Designing a minibinder against FliS

The binder covers a mostly helical surface of FliS, a flagellar secretion chaperone from Lautropia. Leucines, isoleucines, alanines and aromatic side chains make much of this surface hydrophobic, with an asparagine and an aspartate among them. The starting design has 80 residues and lays its first helix along this patch, with a smaller contribution from its second. Every structure here is computed, and every verdict on binding comes from a prediction rather than a measurement.

Target sequence: MFARMHRPSAAAYHAVEIESAVHHTDPHRLVEMLFDGAVTAVMKAGMALKQGNFAAKGESTSKAIRIIDEGLKASLDPSVGSISTNLGMLYDYMTQTLLQANLHNELEKYEEVERLLKDLRDAWQAIRPQVVKSPLYA

Starting binder sequence: MKLTEEQRAEARFQLRVIHLAFKVIITNRNLSPEEREELRRERRRQMYKVVRDWIEELGADEEEVLEFLDDFARAYKLRQ

This is the structural model for those sequences.
């Protein structure tokens, strides 16, 4: 099932561009794009922190949190069982860790979330050549 | 019947999610030794359930499943 980016006021995505991608992209690819977007936003936040660019850090942190909460987490089907529960817990951990990283300028916390997201993305991508339908997302 | 590569990749993803979720809890909370051991037991229960469901629902060959589990354990160092 596709991530439902139906929060235009959150400004994480252009509504028209997101709607078009959903209509032309299989469910597995949509989740992959959300992982990629979250990874990119976290990496940019970490780079901005290294450069002392705190405004850009805050912006990129907020973008990462929106992608994780409103895309990845919001798309979970709670009826799927422990896999959905575990993913939800991981996403909550990531967003809480990103909030702390932003508040306290902790580069190591950005790097931890980046590693978690890449780990999940790589495992998710390994399914792609064979599967369009995943029971993990509604 | 044998698992397809797609089915194996799906199982690996589910097992990876279990591994990461419990790793995050165990390494980032102040847990008593008893609480830590209970989480490790629950992690094992969830991983075995993934395998059991694949055998029961997909009719996977038991030998193929055991080979998959051995490969997974080595890759993620579950026996350490």

Each mutant is built on the best design so far and compared with it. Substitutions are always in the binder, and residues of the target are marked as target or FliS residues.

The first mutant combines A9L, F22D and N28D. A9 rests against target A126 and I127, F22 grazes target N86, and N28, in the loop after the first helix, hydrogen-bonds to target Y93. The mutant is predicted to be a far poorer binder and is dropped. It has no reliable pose from which to read contacts. Crowding at position 9 and the added negative charges are both possible causes.

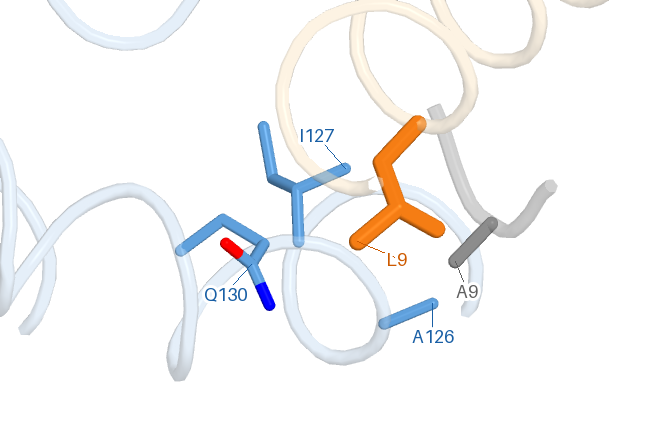
A9L beside target A126, I127 and Q130, with the old side chain in gray, the new one in orange and target residues in blue. Each close-up shows one of several predicted models, with close polar atoms joined by dashes; only those that persist from model to model count as bonds in the text.

E6N comes with D53Y. E6, early in the first helix, only brushes target V131, and D53 in the second helix has no lasting contact. Relative to the best design so far, the pair makes the modelled interaction stronger, and both are kept. N6 lies against target R128 and hydrogen-bonds to its backbone, while Y53 finds no steady partner in this pose. The short amide's new bond is the likelier explanation, though it is not tested alone.

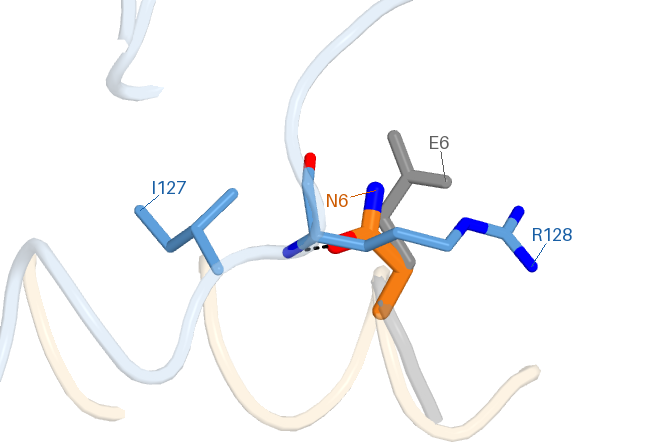
E6N near target I127 and R128, with the old binder laid onto the new pose.

Another mutant pairs L20K with K49E. L20, in the first helix, touches target L90, D119 and L120, while K49 in the second stays clear of FliS. In short, the prediction is much better, and both carry forward. K20 lies along target L90 and L116 and forms a salt bridge with target D119. Lysine plausibly suits this spot because its hydrocarbon stem covers the leucines while its charged tip meets the acid. Binder E10 also gains hydrogen bonds to target S9, and binder N28 eases away from target Y93.

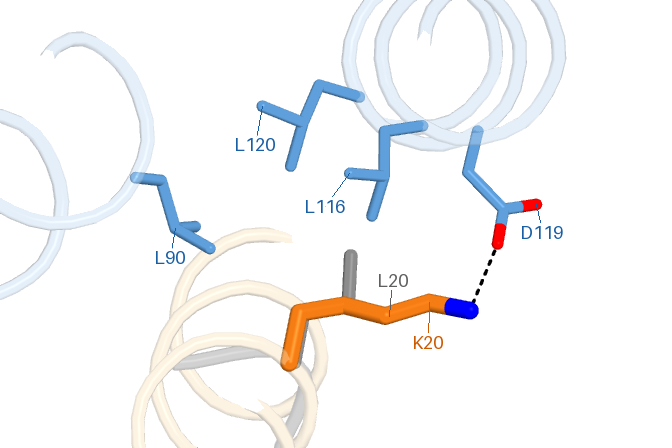
L20K among target L90, L116, D119 and L120.

N6S, K20I and A21V alter the asparagine bonded to target R128, the lysine paired with target D119, and an alanine against target N86 and L90. Under these substitutions, predicted affinity falls sharply, and none is kept. S6 hardly reaches target R128, I20 retains only target L90, and V21 only target N86. Losing the backbone bond and salt bridge probably hurts, and the branched valine may add to the cost.

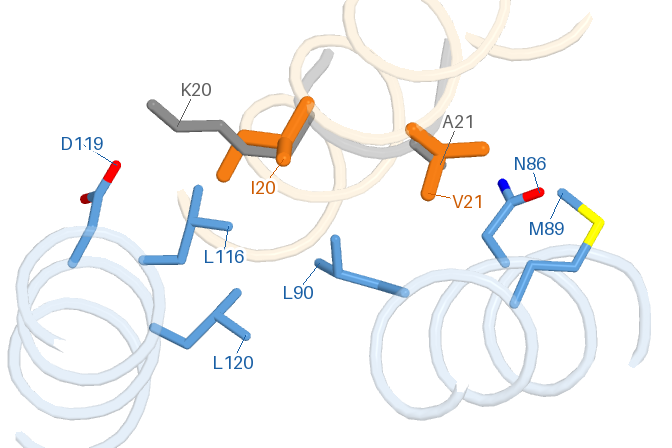
K20I and A21V with target N86, M89, L90, L116, D119 and L120.

Consider E10Q, F22Y and N28S. E10 touches target P8 and hydrogen-bonds to target S9, while F22 and N28 skim target N86 and Y93, respectively. The combination is expected to worsen binding greatly and is set aside. Q10 lies against target I127 instead, and binder F13 and Q14 also lose hold of target S9. Since Y22 and S28 remain marginal, the lost grip around that serine seems the likeliest cause.

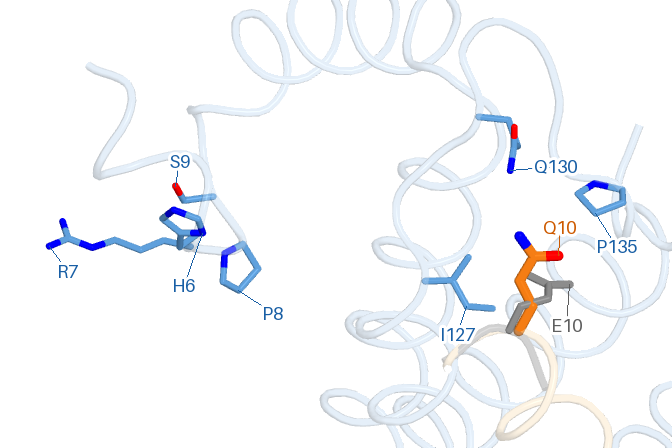
E10Q with target residues including P8, S9 and I127.

F13R is tried with E57I. F13 nestles among target S9, L120, A123, W124 and I127, whereas E57 in the second helix just brushes the FliS N-terminal region. This sequence is modelled as binding far more loosely and is discarded. No dependable pose emerges, but putting a charged arginine in place of an aromatic ring is probably costly in such a nonpolar pocket.

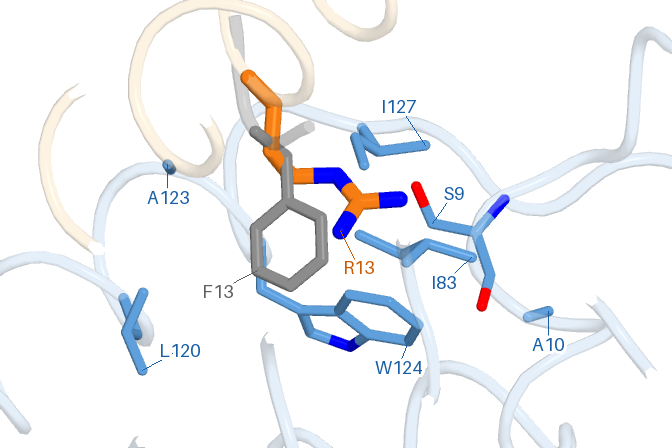
F13R laid onto the earlier design's pose, with target residues including L120, A123, W124 and I127.

I25E and R52H replace a first-helix isoleucine resting on target M89 and a second-helix arginine with no stable contact. The result is predicted to be a poorer binder than the best design so far and is not kept. E25 still touches target M89 and H52 has no partner, so the contacts do not explain the loss. A carboxylate may simply be a poor neighbor here.

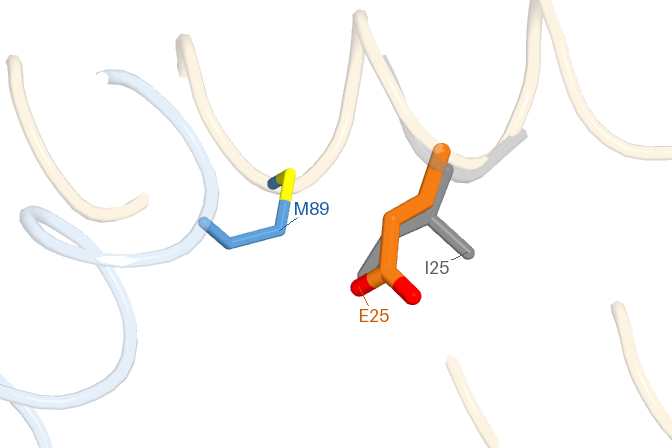
I25E next to target M89.

A21G and Y53H change the alanine against target N86 and L90 and the tyrosine, which by now rests on target H6. Together they make the computed interaction much weaker, and both are dropped. G21 scarcely meets FliS, H53 has no steady contact, and binder E10 loses target P8 and S9. Glycine removes a packing methyl group and tends to destabilize helices, though the missing tyrosine may matter too.

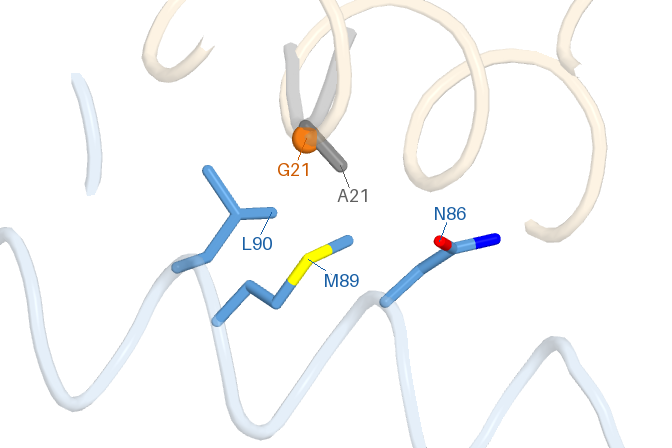
A21G facing target N86, M89 and L90.

A11I, R16L and H19Y all lie in the first helix, where R16 touches target D119 and the other two have no regular partner. In a word, the prediction is better, and all three are kept. I11 and Y19 stay off the target, and L16 only grazes target D119 and A123. Binder N28 regains target Y93, while binder Q14 and Y53 lose contacts. None of this clearly explains the gain, although removing a positive charge one turn from binder K20 might help.

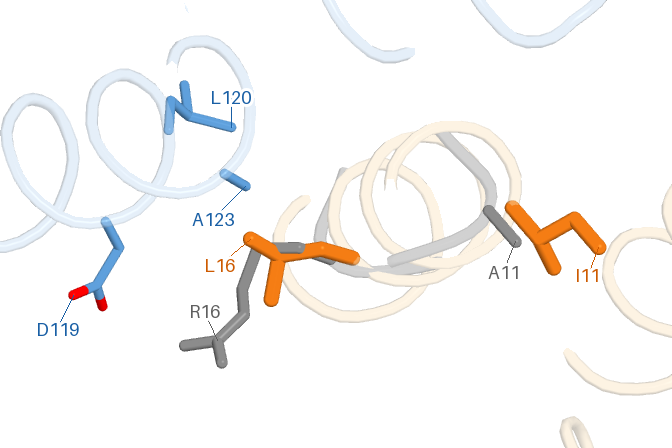
R16L and A11I with target D119, L120 and A123.

K20S, F22M, N28D and E57Q arrive together. K20 holds the salt bridge to target D119, N28 hydrogen-bonds to target Y93, and F22 and E57 lightly touch target N86 and R4, respectively. Predicted affinity drops steeply, so the set is discarded. S20 reaches only target L90, D28 meets target Y93 without the hydrogen bond, and M22 and Q57 contribute little contact. Serine's lack of reach and charge is a likely part of the loss.

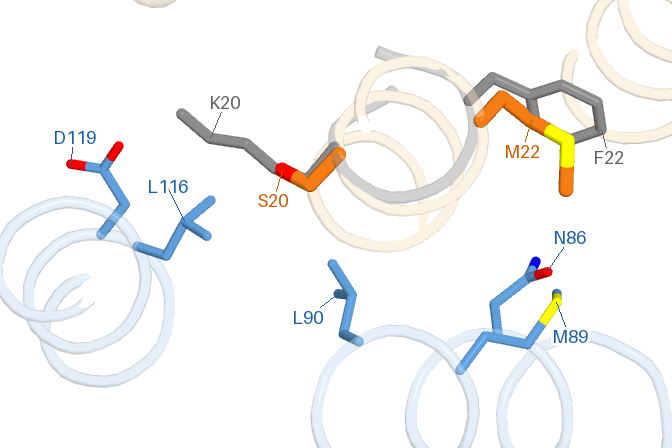
K20S and F22M with target N86, M89, L90, L116 and D119.

Take F13M, N28V, E56F and E57Q. F13 now spans target S9, I83, L87, A123, W124 and I127, N28 bonds to target Y93, and the two glutamates make little or no contact. The set is expected to weaken binding greatly and is not kept. The pose shifts, M13 retains only target A123, W124 and I127, and V28 touches the target tyrosine without a hydrogen bond. F56 and Q57 have no steady partners. Flexible methionine probably fills the pocket less fully than a broad ring does.

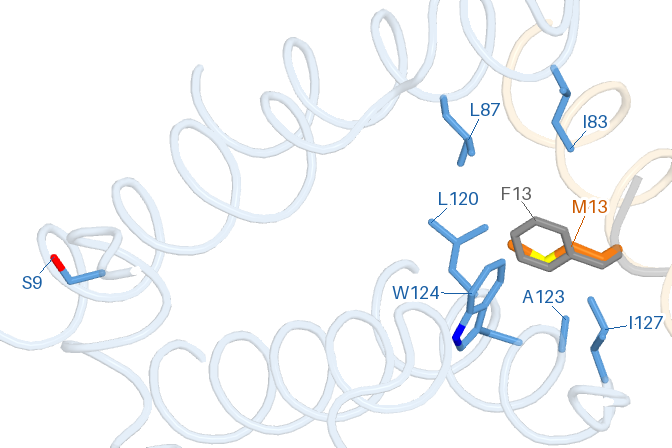
F13M among target S9, I83, L87, L120, A123, W124 and I127.

I25K and R29P replace the isoleucine on target M89 and a loop arginine that stays off FliS. This sequence is predicted to bind about as tightly, so the best design so far stands. K25 still lies on target M89, P29 has no partner, and binder N28 slips off target Y93. Lysine's long stem can apparently stand in for isoleucine.

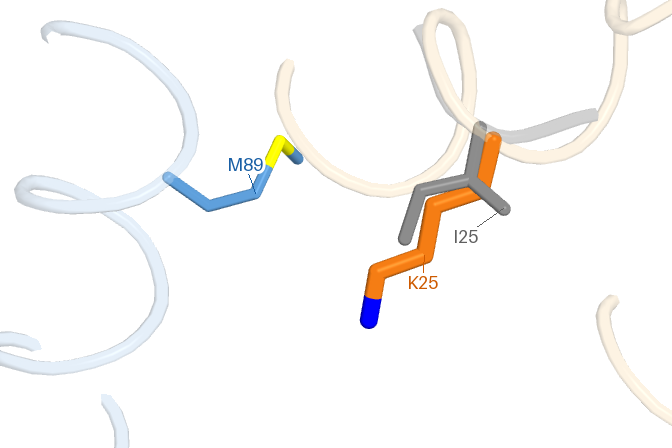
I25K next to target M89.

V24I comes with W54H and L58K. V24, late in the first helix, leans on target Y93, and the two second-helix residues have no lasting contact. The mutant is modelled as on par with the best design so far and is not adopted. I24 keeps target Y93 in a shifted pose, where binder E10 and F13 gain target F2 and M5, respectively, and binder N28 loses the tyrosine. There seems to be room for an extra carbon, with no evident benefit.

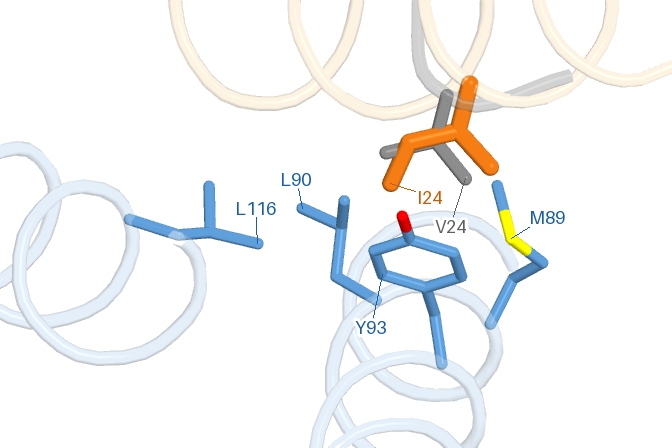
V24I with target M89, L90, Y93 and L116.

I25K appears again, now with T27S, N30D and K77G. Of the old residues, only I25 steadily touches the target, at M89. Relative to the best design so far, the set strengthens the predicted interaction, and all four carry forward. K25 keeps target M89, while S27 at the helix end and the loop residues D30 and G77 stay clear. Binder Y53 regains target H6, but binder A21 loses target L90 and binder N28 loses target Y93. Since I25K gives no gain alongside R29P, its companions may help indirectly; the contacts do not settle it.

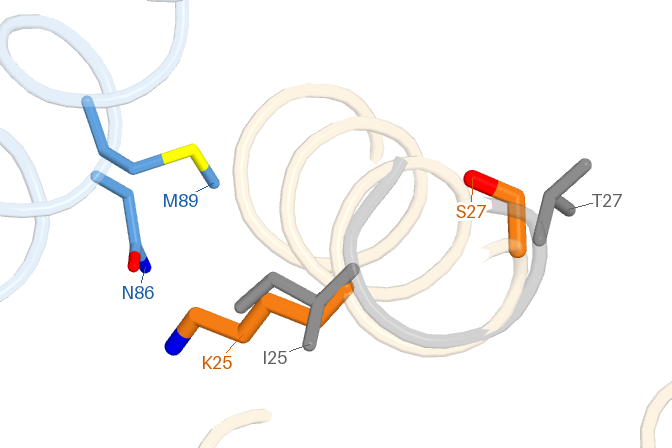
I25K and T27S with target N86 and M89.

N6K, A9S, L16V and A21M run along the first helix. N6 bonds to target R128, A9 sits on target A126 and I127, L16 now covers target D119 and L120, and A21 meets target N86. Computed affinity goes down a long way, and none is kept. K6 trades the backbone bond for contact with target I127, S9 hydrogen-bonds to the backbone of target A126, and V16 touches target A123. M21 spreads over target N86, M89 and L90, while binder F13 loses target I83 and binder K25 loses target M89. The new contacts may come at the expense of more useful ones.

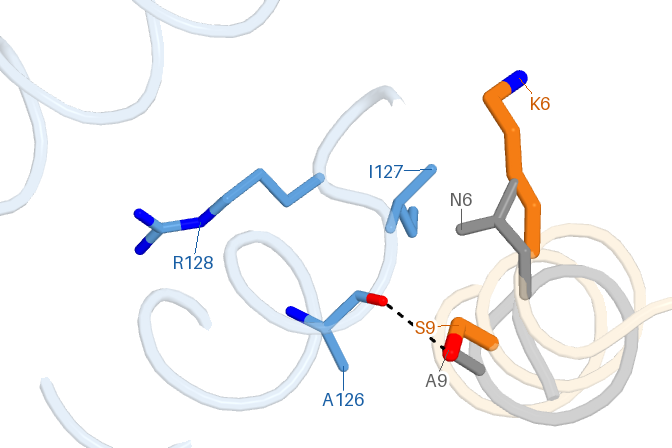
A9S and N6K with target A126, I127 and R128.

Consider A21G with R44Y, where A21 rests on target N86 and R44 in the second helix has no regular contact. The pair is expected to worsen binding severely and is dropped. G21 only skims target L90, Y44 stays off FliS, and binder V24 loses target M89. A second large loss with glycine, this time with a different companion, suggests that alanine's methyl group matters for packing or helix stability.

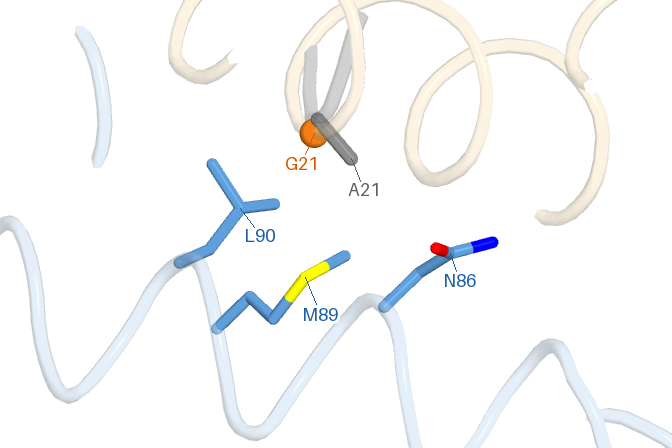
A21G beside target N86, M89 and L90.

Q14M and L58E change marginal residues in the first and second helices: Q14 grazes target R7, P8, S9 and I83, and L58 grazes target H6. The sequence is predicted to bind with about the same tightness and is not adopted. M14 settles on target P8, and binder E58 and E10 both form salt bridges with target R7. Such pairs on a loop may repay little more than the cost of ordering it and displacing water.

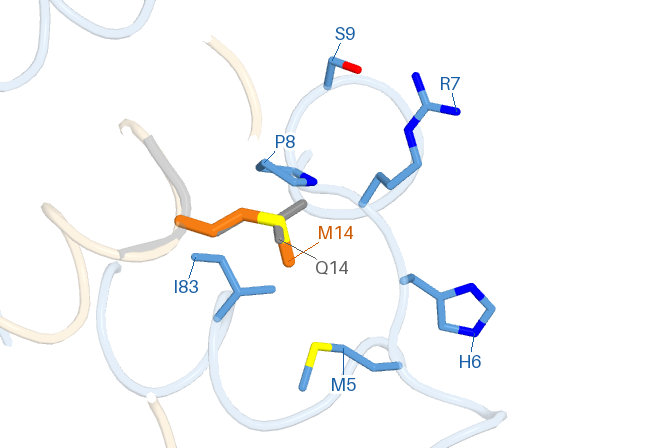
Q14M with target M5, H6, R7, P8, S9 and I83.

The best design overall carries E6N, A11I, R16L, H19Y, L20K, I25K, T27S, N30D, K49E, D53Y and K77G. It is predicted to bind far better than the start, and its interface is modelled with confidence.

Final binder sequence: MKLTENQRAEIRFQLLVIYKAFKVKISNRDLSPEEREELRRERRRQMYEVVRYWIEELGADEEEVLEFLDDFARAYGLRQ

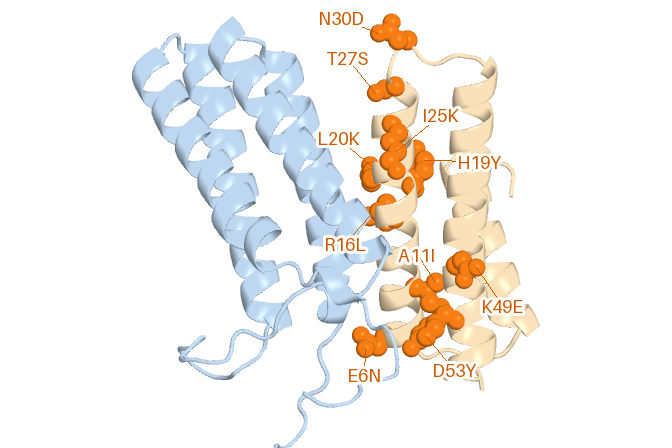
The whole final complex, with FliS in pale blue, the binder in pale orange and side chains that differ from the start as orange spheres.

The predictions favor a first helix with a hydrophobic center and well-placed polar anchors, though every substitution is tried in company and single-position lessons are inferences. At the center, binder position 13 suits an aromatic ring reaching target I83, L87, A123, W124 and I127, flanked by the binder's nonpolar A9, L16 and V17. Position 20 suits lysine, which crosses target L90 and L116 to pair with target D119. Position 21 suits alanine, as mutants with glycine, valine or methionine there all fare far worse.

Around this center, the models favor asparagine at binder position 6 for the backbone of target R128, and glutamate at 10 for target S9. They accept valine or isoleucine at 24 against target Y93, and isoleucine or lysine at 25 against target M89. From the second helix, Q46 hydrogen-bonds to target N86, and Y53 to the backbone of target M5 and H6.

The predictions argue against arginine or methionine at binder position 13, shorter uncharged residues at 20, an acid at 25, and giving up the hydrogen bonds at 6 and 10. Replacements of binder F22, N28 and E57 also appear only in much poorer mutants, but always beside a change at a more central contact. Extra contacts alone do not assure a better prediction, so the favored course is to preserve the aromatic pocket, the lysine salt bridge and the backbone hydrogen bonds while varying the positions around them.